# A nanobody against a halobacterial DUF7344 protein

The starting design is a nanobody (VHH) that sits against a largely helical patch of a DUF7344 domain-containing protein from Halobacteria.

Target sequence: MQDADIWQSVSKALGDKTRRRVLVALLELPNPDDTLSVPEDVDAGDRDETALETALYHNHLPLLEQAGYIRWDRDAGRVGVGDAFEEIRPVLRLLHDNRADLPDDWV

Starting design: EVQLVESGGGLVQPGRSLTLSCAASGFDVDINVVGWYRQAPGKQRELVAAIGIGMKLHADSVKGRFTISRDNAKNSIYLQMNSLRPEDTALYYCAAKDLSTGEYYWGQGTQVTVSS

Predicted complex (target, then binder):
Amino acid sequence: MQDADIWQSVSKALGDKTRRRVLVALLELPNPDDTLSVPEDVDAGDRDETALETALYHNHLPLLEQAGYIRWDRDAGRVGVGDAFEEIRPVLRLLHDNRADLPDDWV
Amino acid sequence: EVQLVESGGGLVQPGRSLTLSCAASGFDVDINVVGWYRQAPGKQRELVAAIGIGMKLHADSVKGRFTISRDNAKNSIYLQMNSLRPEDTALYYCAAKDLSTGEYYWGQGTQVTVSS
Repeated sequence: MQDADIWQSVSKALGDKTRRRVLVALLELPNPDDTLSVPEDVDAGDRDETALETALYHNHLPLLEQAGYIRWDRDAGRVGVGDAFEEIRPVLRLLHDNRADLPDDWV
Repeated sequence: EVQLVESGGGLVQPGRSLTLSCAASGFDVDINVVGWYRQAPGKQRELVAAIGIGMKLHADSVKGRFTISRDNAKNSIYLQMNSLRPEDTALYYCAAKDLSTGEYYWGQGTQVTVSS
């Protein structure tokens, strides 16, 4: 049950470019206790910041928080690693280490 | 062997700008987390800015004034420092983090002094 739940949750989380970008940013944090300021720290500059923030707040961050991959302080606009982040970290590292085989815009 | 070599530090007046450069060898700046740290006398070393595949972050104390960037063709990272203040005076280090081991590599540092 837990393994099936993990794969389903991981697959859903990775199904969107914005969610992949947030998760990789968390993987890259200099210290595990650091947090990201959203949208600023994950903004690639390739879309309207207002549209990005809206999608993050209404769709992507709630999905990642419900899965336990992030810890989200909505009022402060801060995102950190969640209690379940270690379930997705190995997959994120596999993708990161093999990024030459991925589409250029996978994040 | 990983090497990080900083340059661009100096003595400048408040309100002026500097650009720090860090040339990397022995690893690739476009696939690892790289950044700038600083240490002022009597203080702990602190993160100034970091850049990776998924993020570009700056410490709150430098947001709007400092900008990290990288040039993958030159295997280098930069720190554009605008509107410098005396409290920015510090030894600035280039650093790289190997995500697979968690190990940090450090340059020797370049001194930035902001004084009238």

Numbering is sequential along each chain, not by an antibody scheme. All three binding loops, the CDRs, meet target Glu28 and His96. CDR2 also pairs with the backbone of target Asp41, while CDR3 and the framework reach the loop around target Pro30.

Every structure and outcome here is computed rather than measured. Each variant is compared with the template, the best design so far, and residues belong to the binder unless marked as the target's.

## CDR2 and the neighboring loops

Q: What does lysine in place of Met55 do in CDR2?

A: Predicted binding is much weaker. Methionine rests against target Ala25 and Glu28, whereas the lysine variant cannot be placed reliably. This spot probably prefers a nonpolar side chain despite the nearby acid.

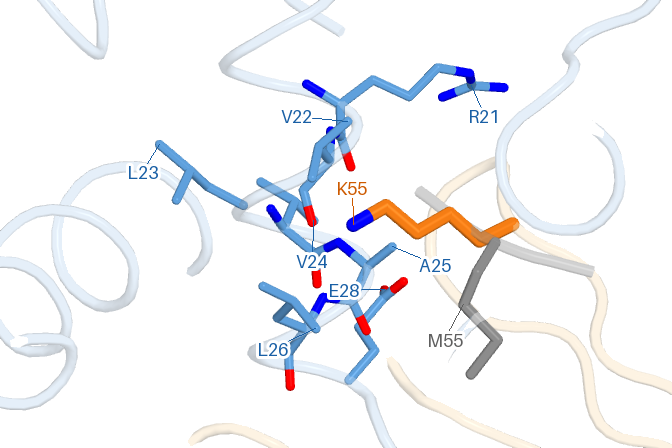
Lysine (orange) in place of Met55 (gray), overlaid on the template's pose near target Ala25 and Glu28 (blue). In every panel, a dashed line is a polar contact in that particular model; some don't hold up in repeat predictions, and the text doesn't count them.

Q: How does valine in place of Gly54, next door, fare?

A: The modelled interface improves, and this variant becomes the template. Valine keeps the backbone hydrogen bond to target Glu28, adds one to target Asp43, and nestles against target Arg21, Val24, Ala25 and Val107. It likely fills space that glycine leaves empty.

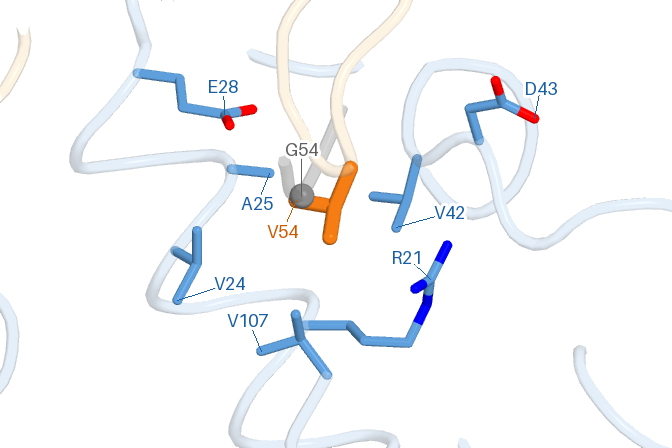
Valine in place of Gly54, with target Arg21, Val24, Ala25 and Val107.

Q: What follows from leucine in place of Ile31 in CDR1, with valine in place of Gly52 in CDR2?

A: Predicted affinity decreases sharply. In the template, Ile31 leans on target Arg99 and Gly52 grazes target Glu28; the variant has no dependable pose. Crowding at 52 is plausible, but either mutation could be responsible.

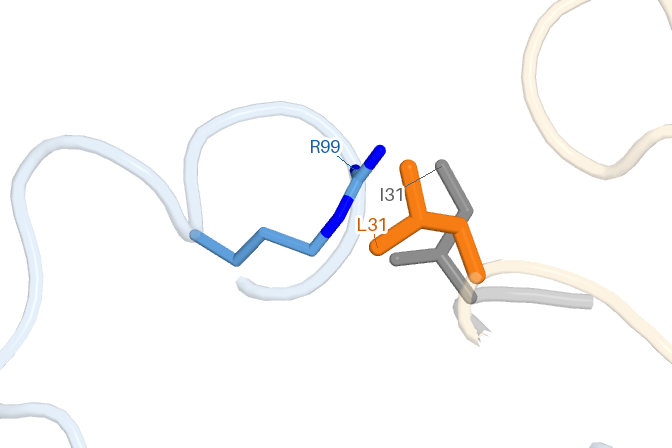
Leucine in place of Ile31, overlaid on the template's pose beside target Arg99.

Q: What about arginine in place of Gly52, lysine in place of Ile53 and leucine in place of CDR3's Tyr104?

A: The variant ranks far worse. Ile53's backbone bond to target Glu28 and Tyr104's slight contact with target Pro30 give way to an uncertain placement, so contacts cannot single out a cause.

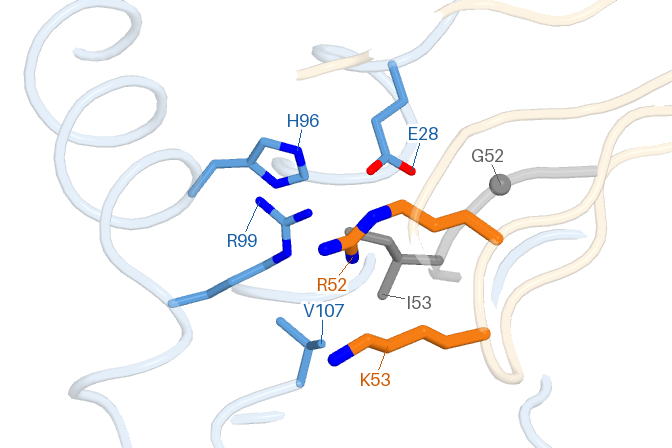
Arginine and lysine in place of Gly52 and Ile53, with target Glu28, His96 and Arg99.

Q: What happens with glycine in place of Met55?

A: It is predicted to destabilize the complex greatly. Methionine's packing against target Ala25, Glu28, Leu29 and Leu36 disappears, as do neighboring backbone bonds to target Asp41 and Asp43. The side chain seems to brace CDR2.

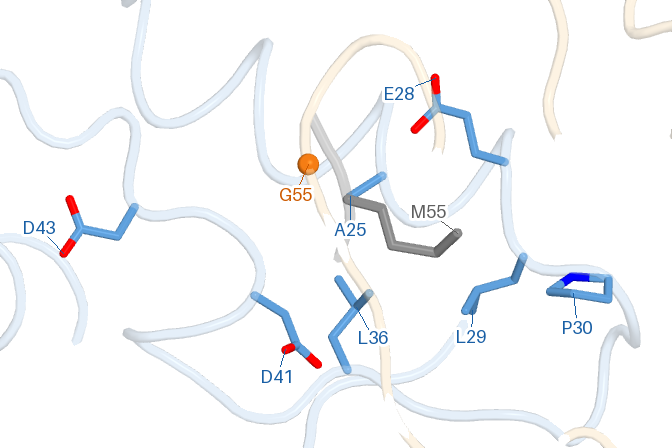
Glycine in place of Met55, with target Ala25, Glu28, Leu29 and Leu36.

Q: How does glutamate in place of Lys56 compare?

A: Predicted binding is about the same, and the template stays. The backbone bond to target Asp41 fades to a slight contact, while framework Leu47 gains packing against target Pro30. Charge here appears to matter little.

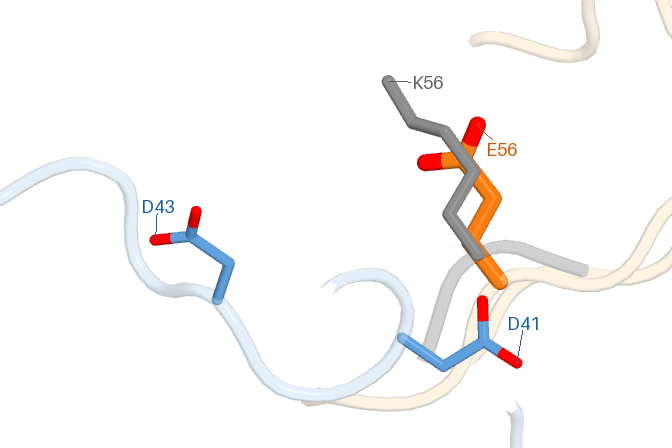
Glutamate in place of Lys56, with target Asp41 and Asp43.

Q: What does isoleucine in place of Leu99 do in CDR3?

A: Predicted affinity is essentially unchanged, so leucine stays. Both isomers lie against target Glu28 and His96, apparently offering equivalent nonpolar surface.

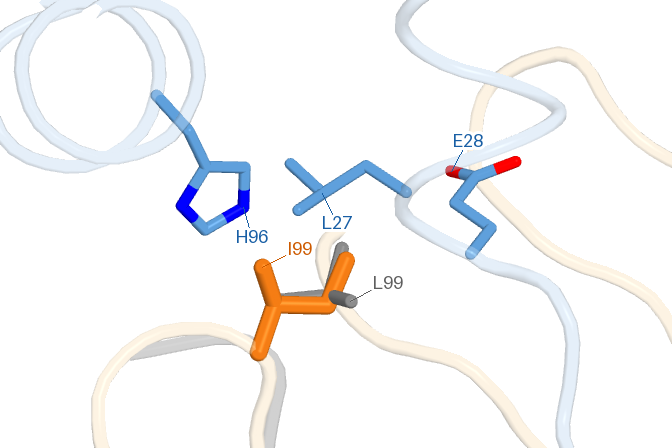
Isoleucine in place of Leu99, with target Leu27, Glu28 and His96.

Q: What comes of lysine in place of Gly52 with asparagine in place of Ile53?

A: Predicted binding is far weaker. Both original residues adjoin target Glu28, but no trustworthy pose emerges for the variant. Lysine may be too long, or the loss of nonpolar isoleucine may matter.

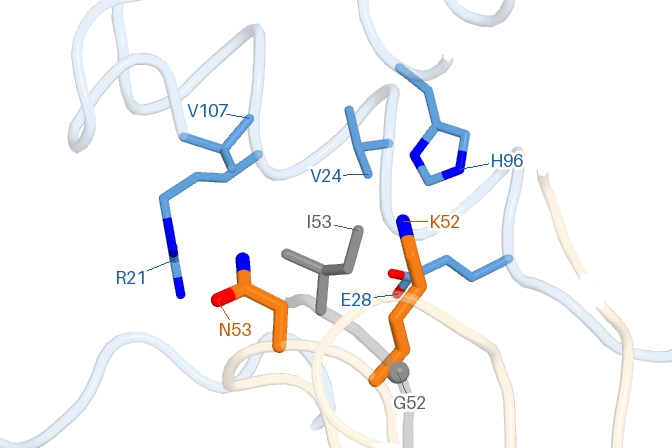
Lysine and asparagine in place of Gly52 and Ile53, overlaid on the template's pose near target Val24 and Glu28.

## The patch around target Val24

Q: How do aspartate in place of Ala50 and phenylalanine in place of Val54 affect CDR2?

A: The modelled interface deteriorates badly. Position 50 still only brushes target Pro30, and phenylalanine keeps most of valine's contacts, trading packing against target Ala25 for target Asp43. These small differences do not explain the drop.

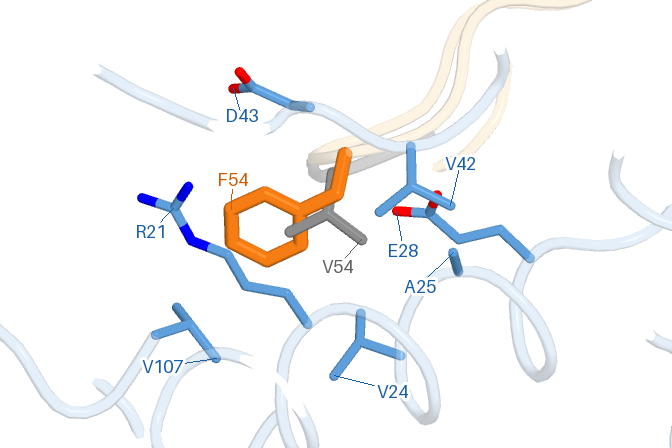
Phenylalanine in place of Val54, with target Val24, Ala25 and Asp43.

Q: And methionine in place of Val54, with isoleucine in place of Leu57?

A: The pair ranks about level and is not kept. Methionine preserves valine's contacts, and isoleucine adds target Leu29 and Pro30. A flexible side chain seems tolerated at 54.

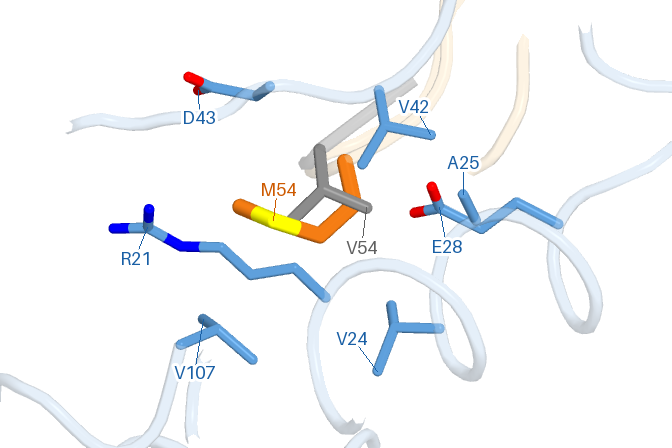
Methionine in place of Val54, with target Arg21, Val24 and Asp43.

Q: What does tyrosine in place of Val54 do?

A: Predicted affinity decreases steeply. Tyrosine still meets target Val24 and Val107, but loses packing against target Arg21 and Ala25 and the backbone bond to target Asp43. A rigid ring probably fits poorly, consistent with the phenylalanine variant.

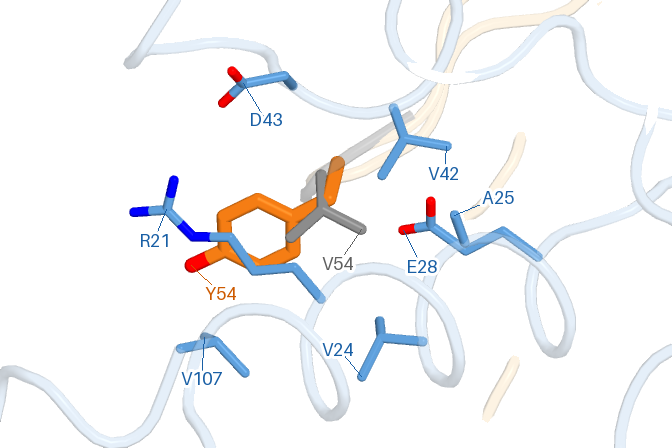
Tyrosine in place of Val54, with target Arg21, Val24 and Val107.

## The surface from target Glu28 to His96

Q: What results from threonine in place of Val33 in CDR1 and glutamine in place of Tyr104?

A: Predicted binding is stronger, and both mutations enter the template. Threonine, similar to valine in shape but bearing a hydroxyl, keeps the packing against target Glu28 and adds a hydrogen bond to its backbone. Glutamine, like tyrosine, skims target Pro30, and framework Tyr37 gains a bond to target Asn31. Neither mutation can be credited alone.

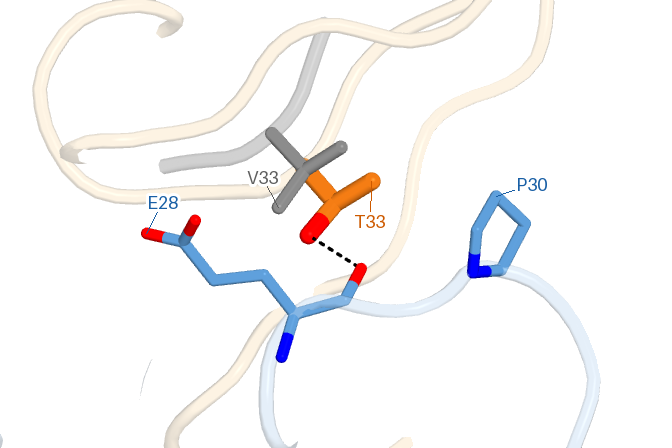
Threonine in place of Val33, with target Glu28 and Pro30.

Q: What about alanine in place of Val34, alanine in place of Gly52 and valine in place of Leu99?

A: Together they are predicted to stabilize the complex, and all are carried forward. Ala52 packs against target Glu28, which glycine hardly reaches. Val99 keeps target His96, exchanges target Glu28 for Leu27, and loses a backbone bond to target Arg93. CDR1's position 34 makes no lasting contact either way. A snugger combined fit may explain the gain.

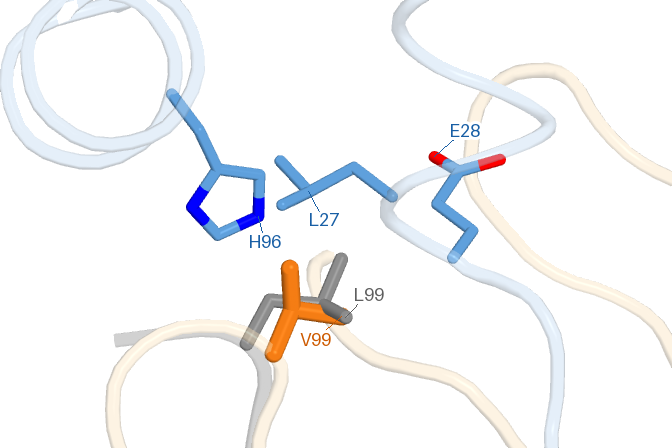
Valine in place of Leu99, with target Leu27, Glu28 and His96.

Q: How does tryptophan in place of Val99 fare?

A: It ranks much worse. Tryptophan adds hydrogen bonds to target His96 and Asp97, but Ile31, Tyr37 and Lys97 lose theirs to target His96, Asn31 and Leu27, respectively. Its bulk probably disturbs the wider fit.

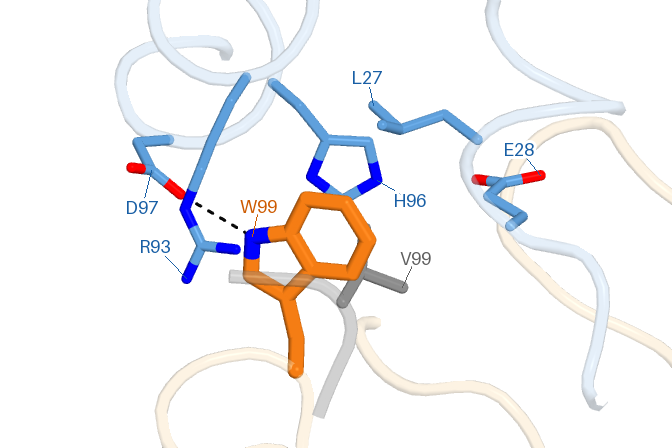
Tryptophan in place of Val99, with target Leu27, His96 and Asp97.

Q: What do glutamate in place of Met55 and tryptophan in place of CDR3's Lys97 do?

A: The modelled interface deteriorates severely. Glu55 loses target Ala25 and brings negative charge beside target Glu28. Trp97 rests on target Pro30 without lysine's bonds to the backbone of target Leu27 and Leu29. Repulsion and lost bonds may both contribute.

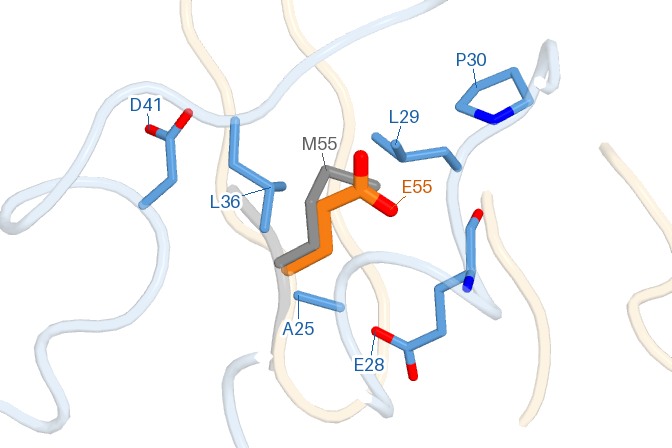
Glutamate in place of Met55, with target Ala25, Glu28 and Leu29.

Q: What follows from asparagine in place of Ile31, aspartate in place of Thr33 and methionine in place of Val99?

A: Predicted binding is much weaker. Asn31 swaps packing against target Arg99 for a backbone bond, and Met99 makes only glancing contacts. Asp33 loses threonine's bond to target Glu28 and may repel that acid, though its share is unknown.

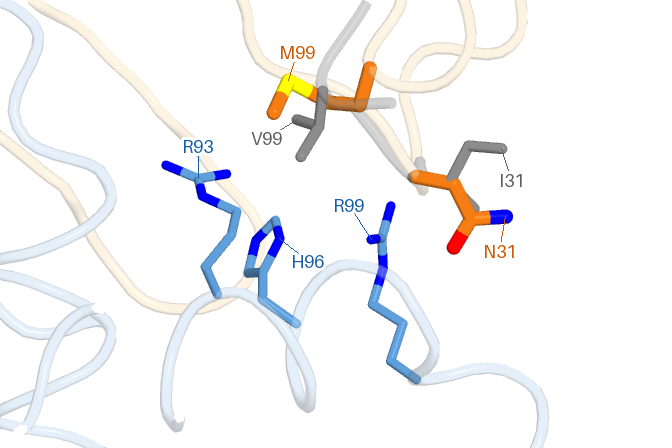
Asparagine and methionine in place of Ile31 and Val99, with the template overlaid on the new pose near target His96 and Arg99.

Q: What happens with arginine in place of Ala52?

A: It is predicted to destabilize the complex heavily. Arginine still touches target Glu28, but the binder shifts, breaking Ile31's hold on target His96 and Arg99 and Thr33's bond to target Glu28. Size apparently outweighs charge attraction.

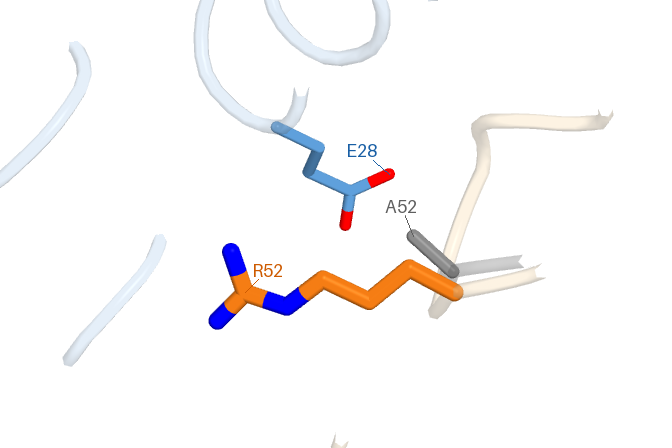
Arginine in place of Ala52, with target Glu28.

Q: How does glycine in place of Ala52 compare, paired with glutamine in place of CDR3's Ser100?

A: Predicted affinity decreases. Glutamine replaces serine's hydrogen bond to target Asp97 with bonds to target Arg93 and His96, while glycine gives up most contact with target Glu28. This suggests, without proving, that alanine's methyl group helps.

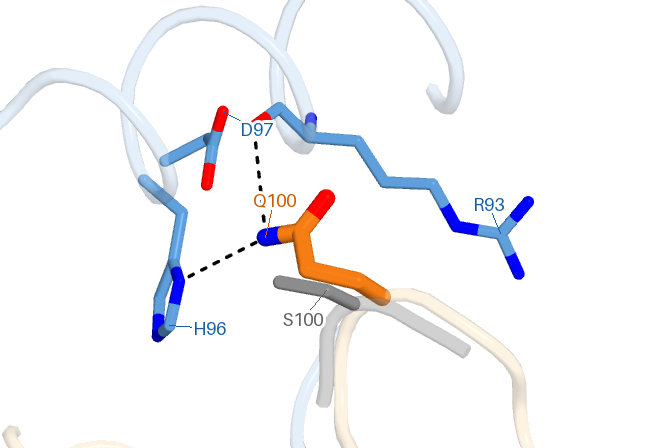
Glutamine in place of Ser100, with target Arg93, His96 and Asp97.

Q: What comes of leucine in place of Ile53, glycine in place of Leu57 and glutamate in place of Lys97?

A: The combination ranks far worse, and its pose is unresolved. In the template these positions engage target Glu28, Asp41, and Leu27 with Leu29, respectively. Glycine has no side chain to pack and glutamate cannot donate lysine's hydrogen bonds, so either might contribute.

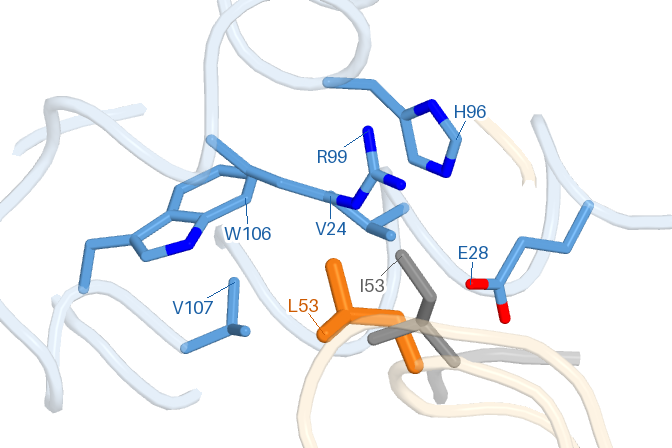
Leucine in place of Ile53, with target Val24, Glu28 and His96.

## The whole interface

The best design ranks far better than the start. It carries threonine in place of Val33, alanine in place of both Val34 and Gly52, valine in place of both Gly54 and Leu99, and glutamine in place of Tyr104.

Final design: EVQLVESGGGLVQPGRSLTLSCAASGFDVDINTAGWYRQAPGKQRELVAAIAIVMKLHADSVKGRFTISRDNAKNSIYLQMNSLRPEDTALYYCAAKDVSTGEQYWGQGTQVTVSS

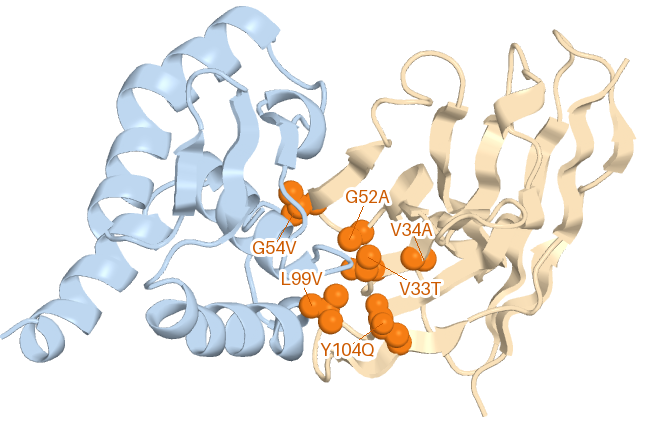
The final complex, with the target pale blue, the binder pale orange and side chains that differ from the start as orange spheres.

The predictions favor a CDR2 that hydrogen-bonds to target Glu28 through its backbone and packs closely around it. That means a small residue such as alanine at 52, an aliphatic one such as valine at 54, and methionine at 55.

Around this core, the favored design has Thr33 and Lys97 bonding to the target's backbone, nonpolar Ile31 against target Arg99, and a modest aliphatic residue at 99 against target His96. These preferences rest largely on combined mutations and are less certain.

The predictions disfavor long side chains at 52, aromatic rings at 54 or 99, and glycine or charge at 55. Acidic side chains directly beside target Glu28 are probably also best avoided.